The site on IP84_16535, a UPF0434 protein from Pseudomonadota, poses a problem of mixed chemistry. Leucines, isoleucines and valines lie among acidic and basic residues, so a binder must cover the oily side chains without leaving the neighboring charges unpaired. The binder here is an antibody Fv. No binding measurements enter this account; every structure and outcome is a prediction.

Target: MTYFWSASVDPKLLDVLVCPVTKGKLVLDRDAAELISVQAKLAFPIRDGIPCMLVSEARSLDAHAPGPTDTPKE

Starting design: VH: EVQLVESGGGLVQPDGSLRLSCAVSGYTFNSKSSINWIRQTPGKGLEWVASVRWNGNTFYNPSVKGRITISRDGSKNTFYLQMNSLRAEDTAVYYCAKRRPFFFDSNRAVWGQGTLVTVSS VL: DIQLTQSPSSLSASVGDRVTITCRASKSLSDFVSDLLNWYQQKPGRAPKLLIYAADNLNSGVPSRFSGSGSGTHFTLTISSLQPEDFATYYCQQSYEYPYTFGQGTKVEIK

Co-folded model of the target and the binder:
């Protein structure tokens, strides 16, 4: 499976892309199409090759936090 | 704590079939993780075999294409590797692993103990 | 398929030594903001254990003497002061594209 989303993102945006909460670096989860802030325990979605860097859109990675679930497809 | 236990290994004749099981305790799909099968031999080292993702999608190494199927037992935390048309090169220790290559203590990458499959020549 | 070649294939070292292992990829593993290469440790008779993910991120619970570096096609695992429990085989593994592949391993032995 090949991603093409990196070709649709302006390369200059990659140089400044940081967690909006911690200002720390992000780690790509290619399978989930997410940018992970390890320190904030947040996963920011990438939609159509465009990162959504809004905390309100992020999935919580905290094991004990309420939030969206990994509900399997029917 | 997540734990994985493989079972179902053993001695099988060439062109035979075998179903491996991976019992996962403490697992939830609340973190977009996957279950993976990896095998190990002295000659080929570590080789990824198959994955099933949180959304049900499956992926296979071309080296096992058409002979191996990964599946899950309904809503249970048991995963299977069905292996058909077995060959001598399939002889290996087979591991299942919950793969999250990033972090977090409650859902970190965990491997089972492995189960040995021997295909007699 | 992406080939990963580790160097050296084996080494002998003493407790307290600084150890460096390299992994070379047949194509760049960079995607977006990450380099998609992981490092595993394996002791005889045991399953591999994740040490480093995305080139330079230390997995939770792994001692700080382990570190990863590199990008693109060249990656390094460093053990700053080798301990008795560090004698093992180390593997790099790429998660850039299917099929995921592993390096051939580097065996670290006591001198």
């Amino acid at each position: 499976m090949t991603y093409f989303w990196s070709a649709s993102v302006d390369p200059k945006l990659l140089d400044v892309l940081v967690c909006p909460v911690t200002k720390g670096k992000l780690v790509l989860d290619r399978d989930a199409a997410e940018l992970i802030s390890v320190q904030a325990k947040l996963a920011f979605p990438i939609r159509d090759g465009i990162p959504c860097m809004l905390v309100s859109e992020a999935r919580s990675l905290d094991a004990h936090a309420p939030g969206p679930t990994d509900t399997p497809k029917e | 704590e997540v734990q994985l236990v493989e079972s179902g290994g053993g001695l099988v004749q060439p062109d035979g079939s075998l179903r491996l099981s991976c019992a996962v305790s403490g697992y939830t799909f609340n973190s977009k993780s996957s279950i993976n099968w990896i095998r190990q031999t002295p000659g080929k080292g570590l080789e990824w075999v198959a994955s099933v993702r949180w959304n049900g999608n499956t992926f296979y190494n071309p080296s096992v294409k058409g002979r191996i199927t990964i599946s899950r037992d309904g809503s249970k935390n048991t995963f299977y590797l069905q292996m058909n048309s077995l060959r001598a090169e399939d002889t290996a220790v087979y591991y299942c692993a919950k793969r999250r290559p990033f972090f977090f203590d409650s859902n970190r990458a965990v491997w089972g103990q492995g189960t040995l499959v021997t295909v007699s020549s | 398929d992406i080939q990963l070649t580790q160097s050296p294939s084996s080494l002998s070292a003493s407790v307290g030594d600084r150890v460096t292992i390299t992994c070379r990829a047949s194509k760049s593993l960079s995607d977006f903001v990450s380099d998609l290469l992981n490092w595993y440790q394996q002791k005889p008779g045991r399953a591999p254990k994740l040490l480093i993910y995305a080139a330079d991120n230390l997995n939770s619970g792994v001692p700080s003497r382990f570190s990863g570096s590199g990008s693109g096609t060249h990656f390094t695992l460093t053990i700053s002061s080798l301990q008795p429990e560090d004698f093992a085989t180390y593997y790099c593994q790429q998660s850039y594209e299917y099929p995921y592949t592993f390096g051939q391993g580097t065996k670290v032995e006591i001198k």

Numbering is sequential along each chain. Binder residues carry VH or VL, and unprefixed residues belong to the target. Each step is compared with the working design, the best found up to that point.

The first step, VH F103Y + VL F32Y, adds a hydroxyl to two rings. VH F103 lies against I36, V38 and L61, and VL F32 among V9, L14, L28, I46 and P51. The variant is predicted to bind far worse and has no reliable placement on the target. Burying an unpartnered hydroxyl could be costly, but the two replacements cannot be judged separately.

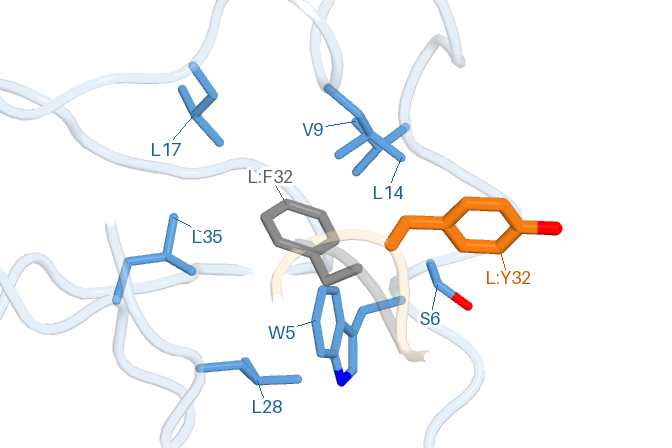
VL F32Y overlaid on the earlier pose near V9, L14 and L28, with the old side chain gray, the new one orange and target residues blue. In every panel, a dashed line is a polar contact in that particular model; the text goes by what most predictions agree on, which may be fewer bonds.

VL S34F replaces a serine that touches L28 and hydrogen bonds to its backbone. Predicted affinity is far lower, and the binding geometry becomes uncertain. Phenylalanine cannot make that bond, and its ring is probably too large to sit so close to the target's strand.

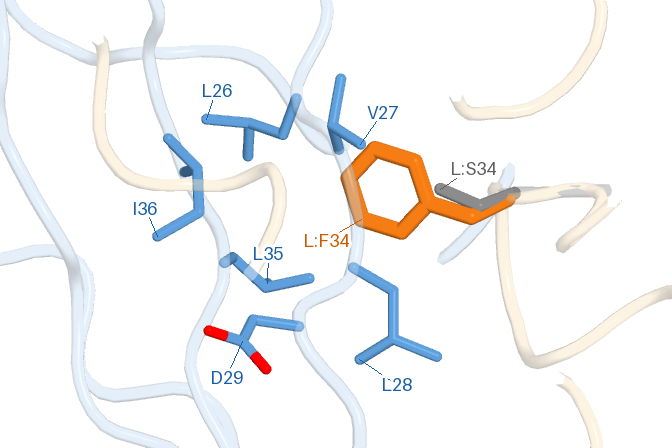
VL S34F superposed on the earlier pose beside V27, L28 and D29.

VH F59W + VL Y98P alters the margins: VH F59 has no persistent target contact, and VL Y98 only grazes D31. The pair ranks lower, with no dependable model of the complex. Such sparse contacts do not explain the loss, although proline might distort its loop.

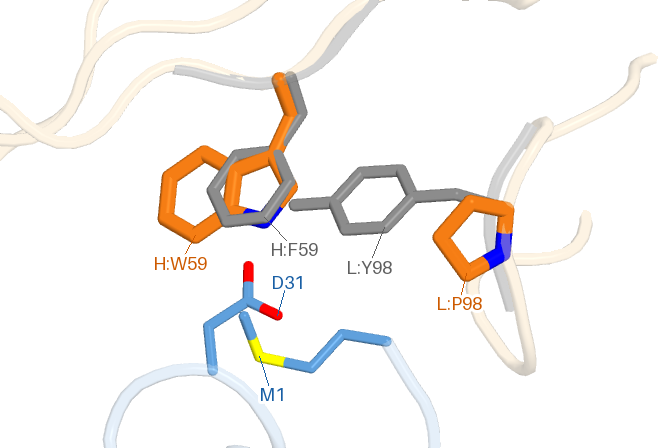
VH F59W + VL Y98P placed on the earlier pose, with M1 and D31.

VH F102H changes a ring that rests against D29 and I36. The design is far inferior by the score, and its position is unresolved. A polar imidazole may be a poor neighbor for the hydrocarbon of I36.

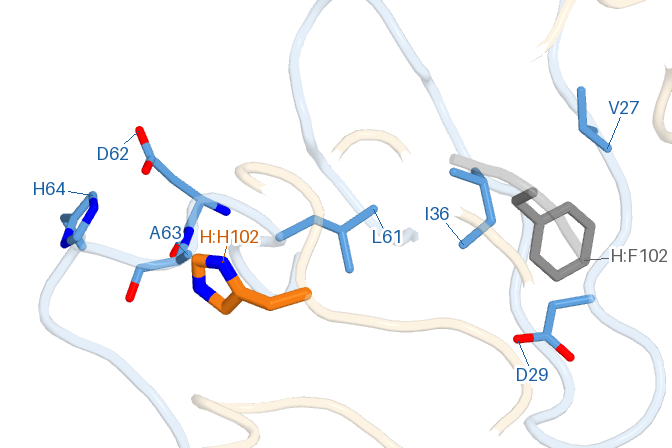
VH F102H overlaid on the earlier pose near V27, D29 and I36.

In VH R99L + VL N57F, the arginine has no lasting target contact, while the asparagine hydrogen bonds to K25. This variant is predicted to bind better and becomes the working design. VL F57 lies against K25 and V27, whereas VH L99 stays out of contact. The pose shifts, removing a backbone hydrogen bond from VH S31 to D70 and a close approach of like charges between VH R100 and R59. Covering valine and the lysine's carbon chain with a ring plausibly helps, though either replacement could contribute.

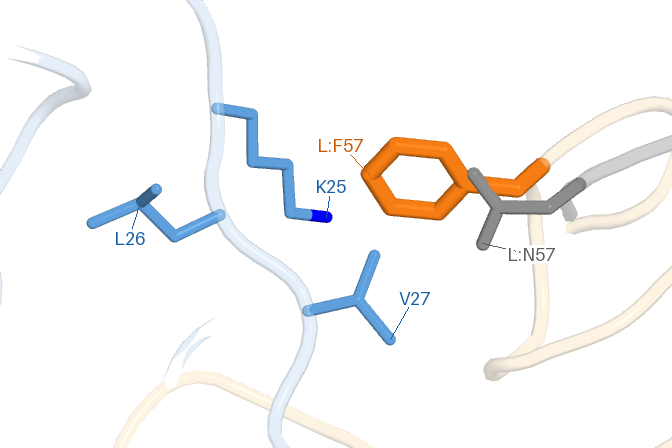
VL N57F with K25, L26 and V27.

VL F32Y is next made alone, at a ring now surrounded by W5, L14, L17, L28, L35 and P51. It ranks lower. The tyrosine leaves this pocket for P11 and D15. In the shifted pose VL V33 gains hydrophobic contacts, but VL D31 loses its salt bridge to R30 and VL S34 its hold on L28. In this setting the hydroxyl seems to find no accommodation in the pocket.

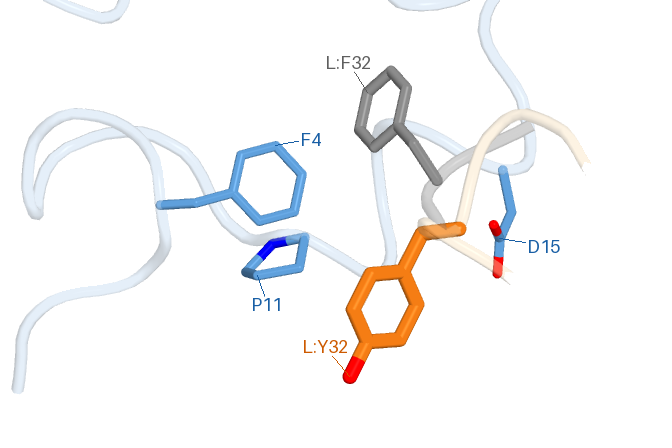
VL F32Y with F4, P11 and D15, the old binder superposed on the new pose.

VH N107Y + VL V33L enlarges an asparagine with no regular target contact and a valine that touches L26. Predicted affinity falls sharply, and no trustworthy pose emerges. Crowding is possible, but it cannot be assigned to either position.

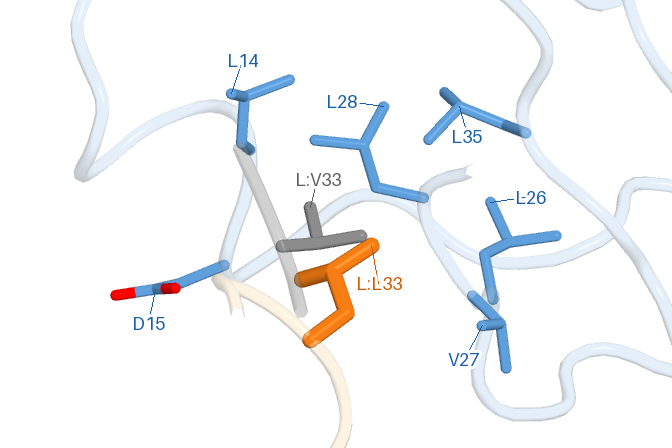
VL V33L among L14, D15, L26 and L28.

VH F102I puts a branched hydrocarbon in place of the ring, which now meets V27, D29 and I36. The ranking is about the same, and the phenylalanine stays. Isoleucine makes no consistent contact; as the binder shifts, VL D31 gains a hydrogen bond to W5 and VL L36 reaches L28, while VL F32 loses L35. The ring's contacts thus appear replaceable, suggesting that histidine's problem is polarity more than lost packing.

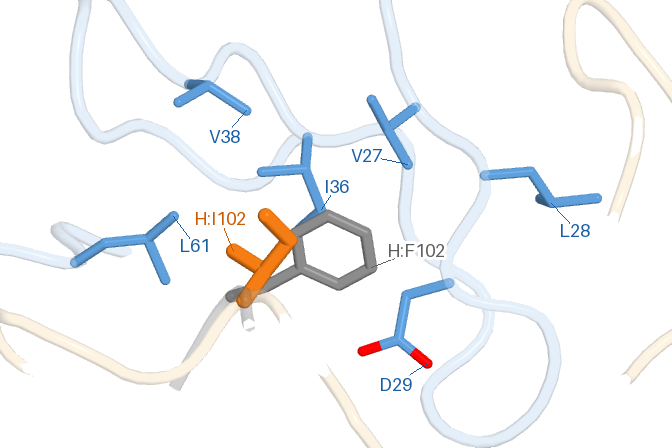
VH F102I near V27, D29 and I36.

VH F29I + VL F57I exchanges two more rings for isoleucine. VH F29 has no stable target contact in this pose, and VL F57 covers K25 and V27. The result is predicted to bind much worse, with its placement in doubt. Losing the flat cover over V27 may matter, as may a change in how the VH loop folds.

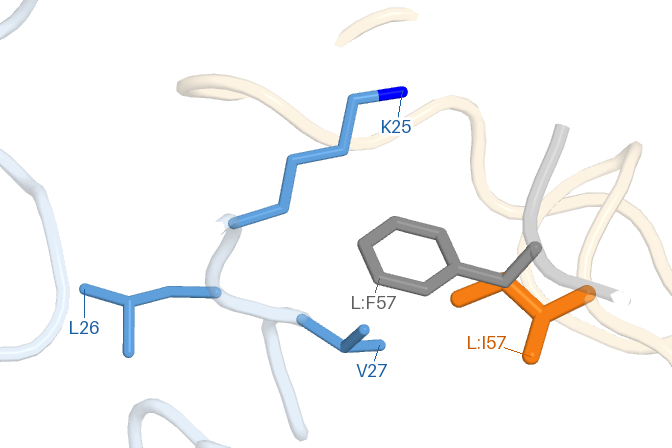
VL F57I beside K25, L26 and V27.

VH W54Y + VH F104R involves a tryptophan lying against D31 and A32 and a phenylalanine that just brushes L61 and D62. The combination is far inferior by the score and yields no credible pose. A smaller ring might cover A32 less well, or the added charge might be unwelcome near R59.

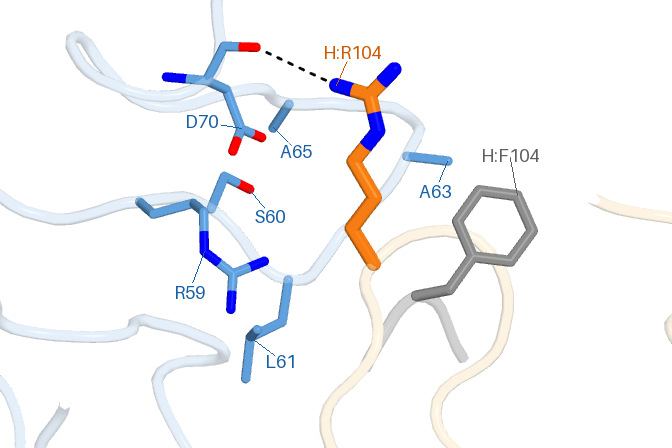
VH F104R with R59, L61, A63 and D70.

VH R53Y + VL A54Y replaces an arginine salt-bridged to D31 and an alanine touching V27. This design ranks far lower, and its contacts cannot be established. Tyrosine cannot supply the arginine's charge and is much bulkier than alanine, so either replacement could be responsible.

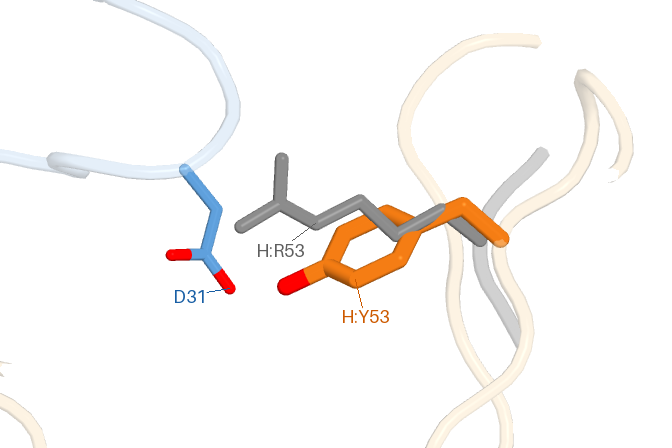
VH R53Y set onto the earlier pose beside D31.

VL A54G + VL D56Y removes the methyl group against V27 and the carboxylate paired with K25. Predicted affinity is again much lower, without a well-defined complex. Giving up the salt bridge is a plausible cause, but glycine also removes packing and may loosen the loop.

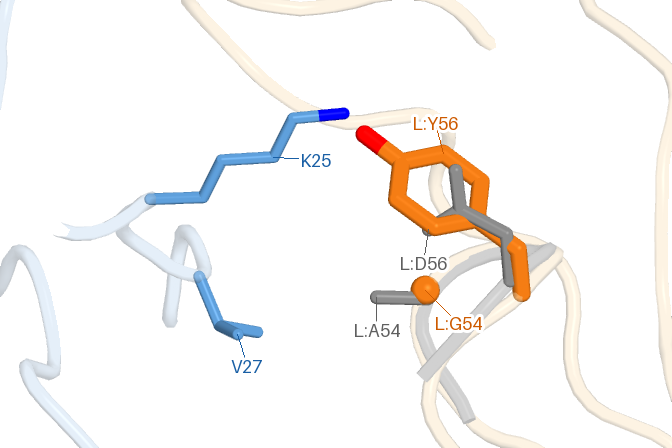
VL A54G + VL D56Y with K25 and V27.

VH F104Y + VH N107T revisits the ring at the edge of L61 and D62 and the asparagine that lacks a regular contact. Predicted binding is essentially unchanged, and neither replacement is kept. The tyrosine settles against L61, while the threonine stays clear of the target. Both positions seem to tolerate modest changes.

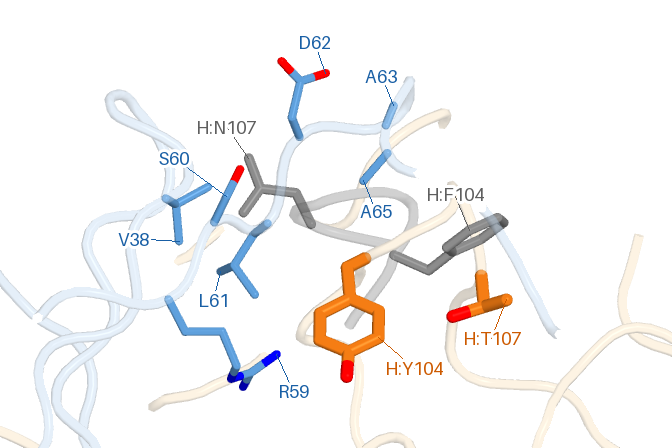
VH F104Y + VH N107T with V38, R59, L61 and D62.

VL D31E lengthens an acid that touches L28 and R30 and forms a salt bridge with the latter. It is superior by the score and is carried forward. Glutamate keeps the bridge and the L28 contact while the pose shifts. VH R100 reaches D29 and VL L36 meets L28, although VH F102 loses V27 and D29 and VL F32 loses W5. The extra methylene probably lets the ion pair survive in a better overall fit.

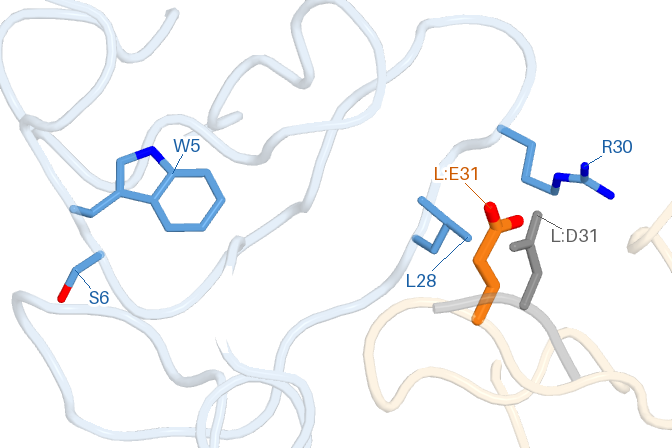
VL D31E with W5, S6, L28 and R30.

VH R53K + VH F104S changes the arginine paired with D31 and a ring that now touches K41. The variant ranks about level and is not adopted. Lysine stays against D31, hydrogen bonding to its backbone instead of forming the salt bridge. Serine makes no sustained contact, and VH F103 picks up L61. Neither that particular bridge nor the VH F104 ring looks indispensable.

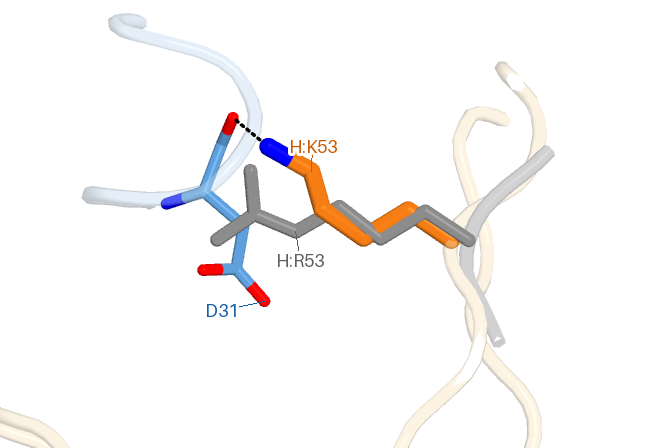
VH R53K beside D31.

VH S31K + VL S34L replaces two serines. The first barely reaches R59 and D70; the second touches V27 and L28 and bonds to the L28 backbone. The pair is predicted to bind far worse, and its orientation is unclear. Like phenylalanine, leucine at VL 34 adds bulk and forfeits the hydrogen bond, though a lysine near R59 could also hurt.

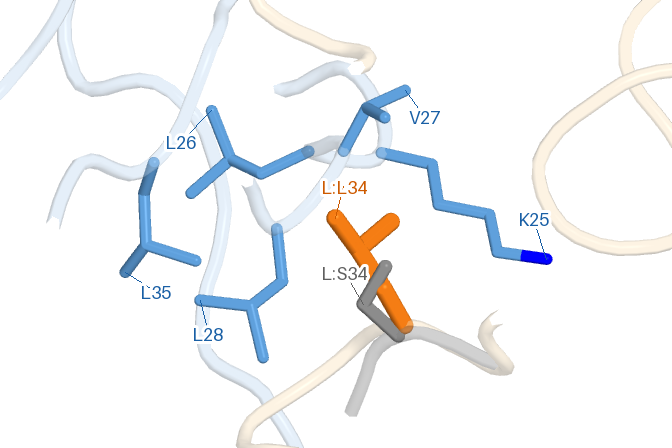
VL S34L superposed on the earlier pose near V27, L28 and L35.

VH K32R keeps the charge of a lysine currently resting against A32. Predicted affinity is lower. Arginine forms a salt bridge with E34 but also presses against the positive R59, and the shifted pose takes VH W54 away from D31 and A32. Repulsion and lost packing apparently outweigh the new ion pair.

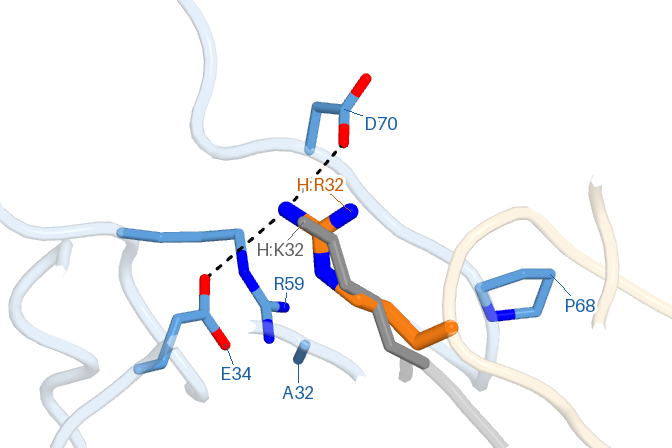
VH K32R with A32, E34 and R59.

VL F32Y + VL Y100R changes the ring seated among L17, L28, L35, I46 and P51, together with a tyrosine hydrogen bonded to D31. The variant ranks higher and becomes the working design. This time VL Y32 stays in the pocket, adds contacts with L14 and G49, and hydrogen bonds to the G49 backbone. VL R100 forms a salt bridge with D31, which VL Y98 now also rests against. The hydroxyl has found a partner, perhaps because VL D31E or the new arginine alters the binder's seating, but the gain cannot be divided between the two replacements.

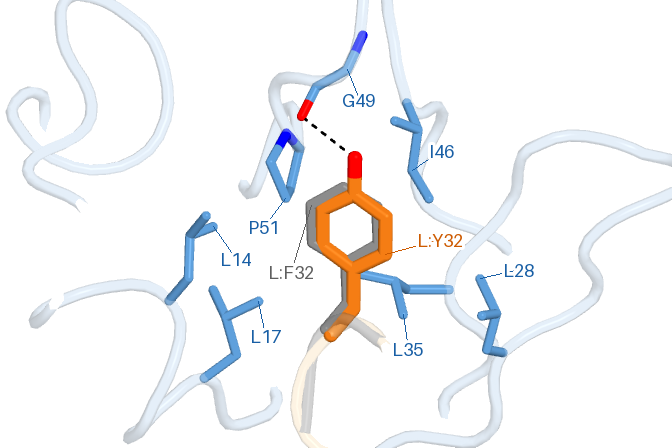
VL F32Y among L14, L17, L28, L35, I46, G49 and P51.

The best design overall carries VH R99L + VL D31E + VL F32Y + VL N57F + VL Y100R. It is predicted to bind far better than the starting design, and its modelled interface is of moderate confidence.

Final design: VH: EVQLVESGGGLVQPDGSLRLSCAVSGYTFNSKSSINWIRQTPGKGLEWVASVRWNGNTFYNPSVKGRITISRDGSKNTFYLQMNSLRAEDTAVYYCAKLRPFFFDSNRAVWGQGTLVTVSS VL: DIQLTQSPSSLSASVGDRVTITCRASKSLSEYVSDLLNWYQQKPGRAPKLLIYAADFLNSGVPSRFSGSGSGTHFTLTISSLQPEDFATYYCQQSYEYPRTFGQGTKVEIK

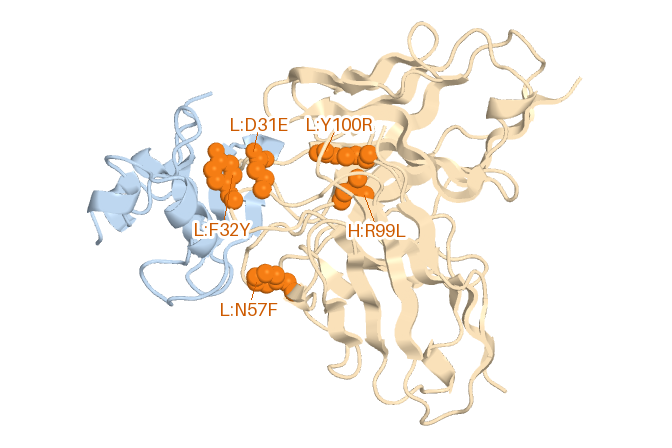
The whole final complex, with the target pale blue, the binder pale orange and side chains that differ from the start as orange spheres.

The predictions favor a binder that grips the strand around L28 and pairs the charges on either side. VL 32 should offer an aromatic ring to the pocket of L17, L28, L35, I46 and P51, with tyrosine favored only in the setting where it reaches the G49 backbone. VL 34 is best left as serine, small and bonded to the L28 backbone. Further nonpolar cover comes from VL F57 and VL A54 over V27, VH F103 against I36 and V38, and VH W54 at A32, although these positions are tested only in pairs.

Among the charges, R30 is best served by glutamate at VL 31, and K25 is met by VL D56. The acidic D29 and D31 take positive partners in VH R53, VH R100 and VL R100, while lysine is preferred to arginine at VH 32, between E34 and R59. The predictions discourage bulk at VL 34, histidine at VH 102, a pocket hydroxyl without a partner, and any salt bridge gained by crowding a like charge and displacing nearby packing.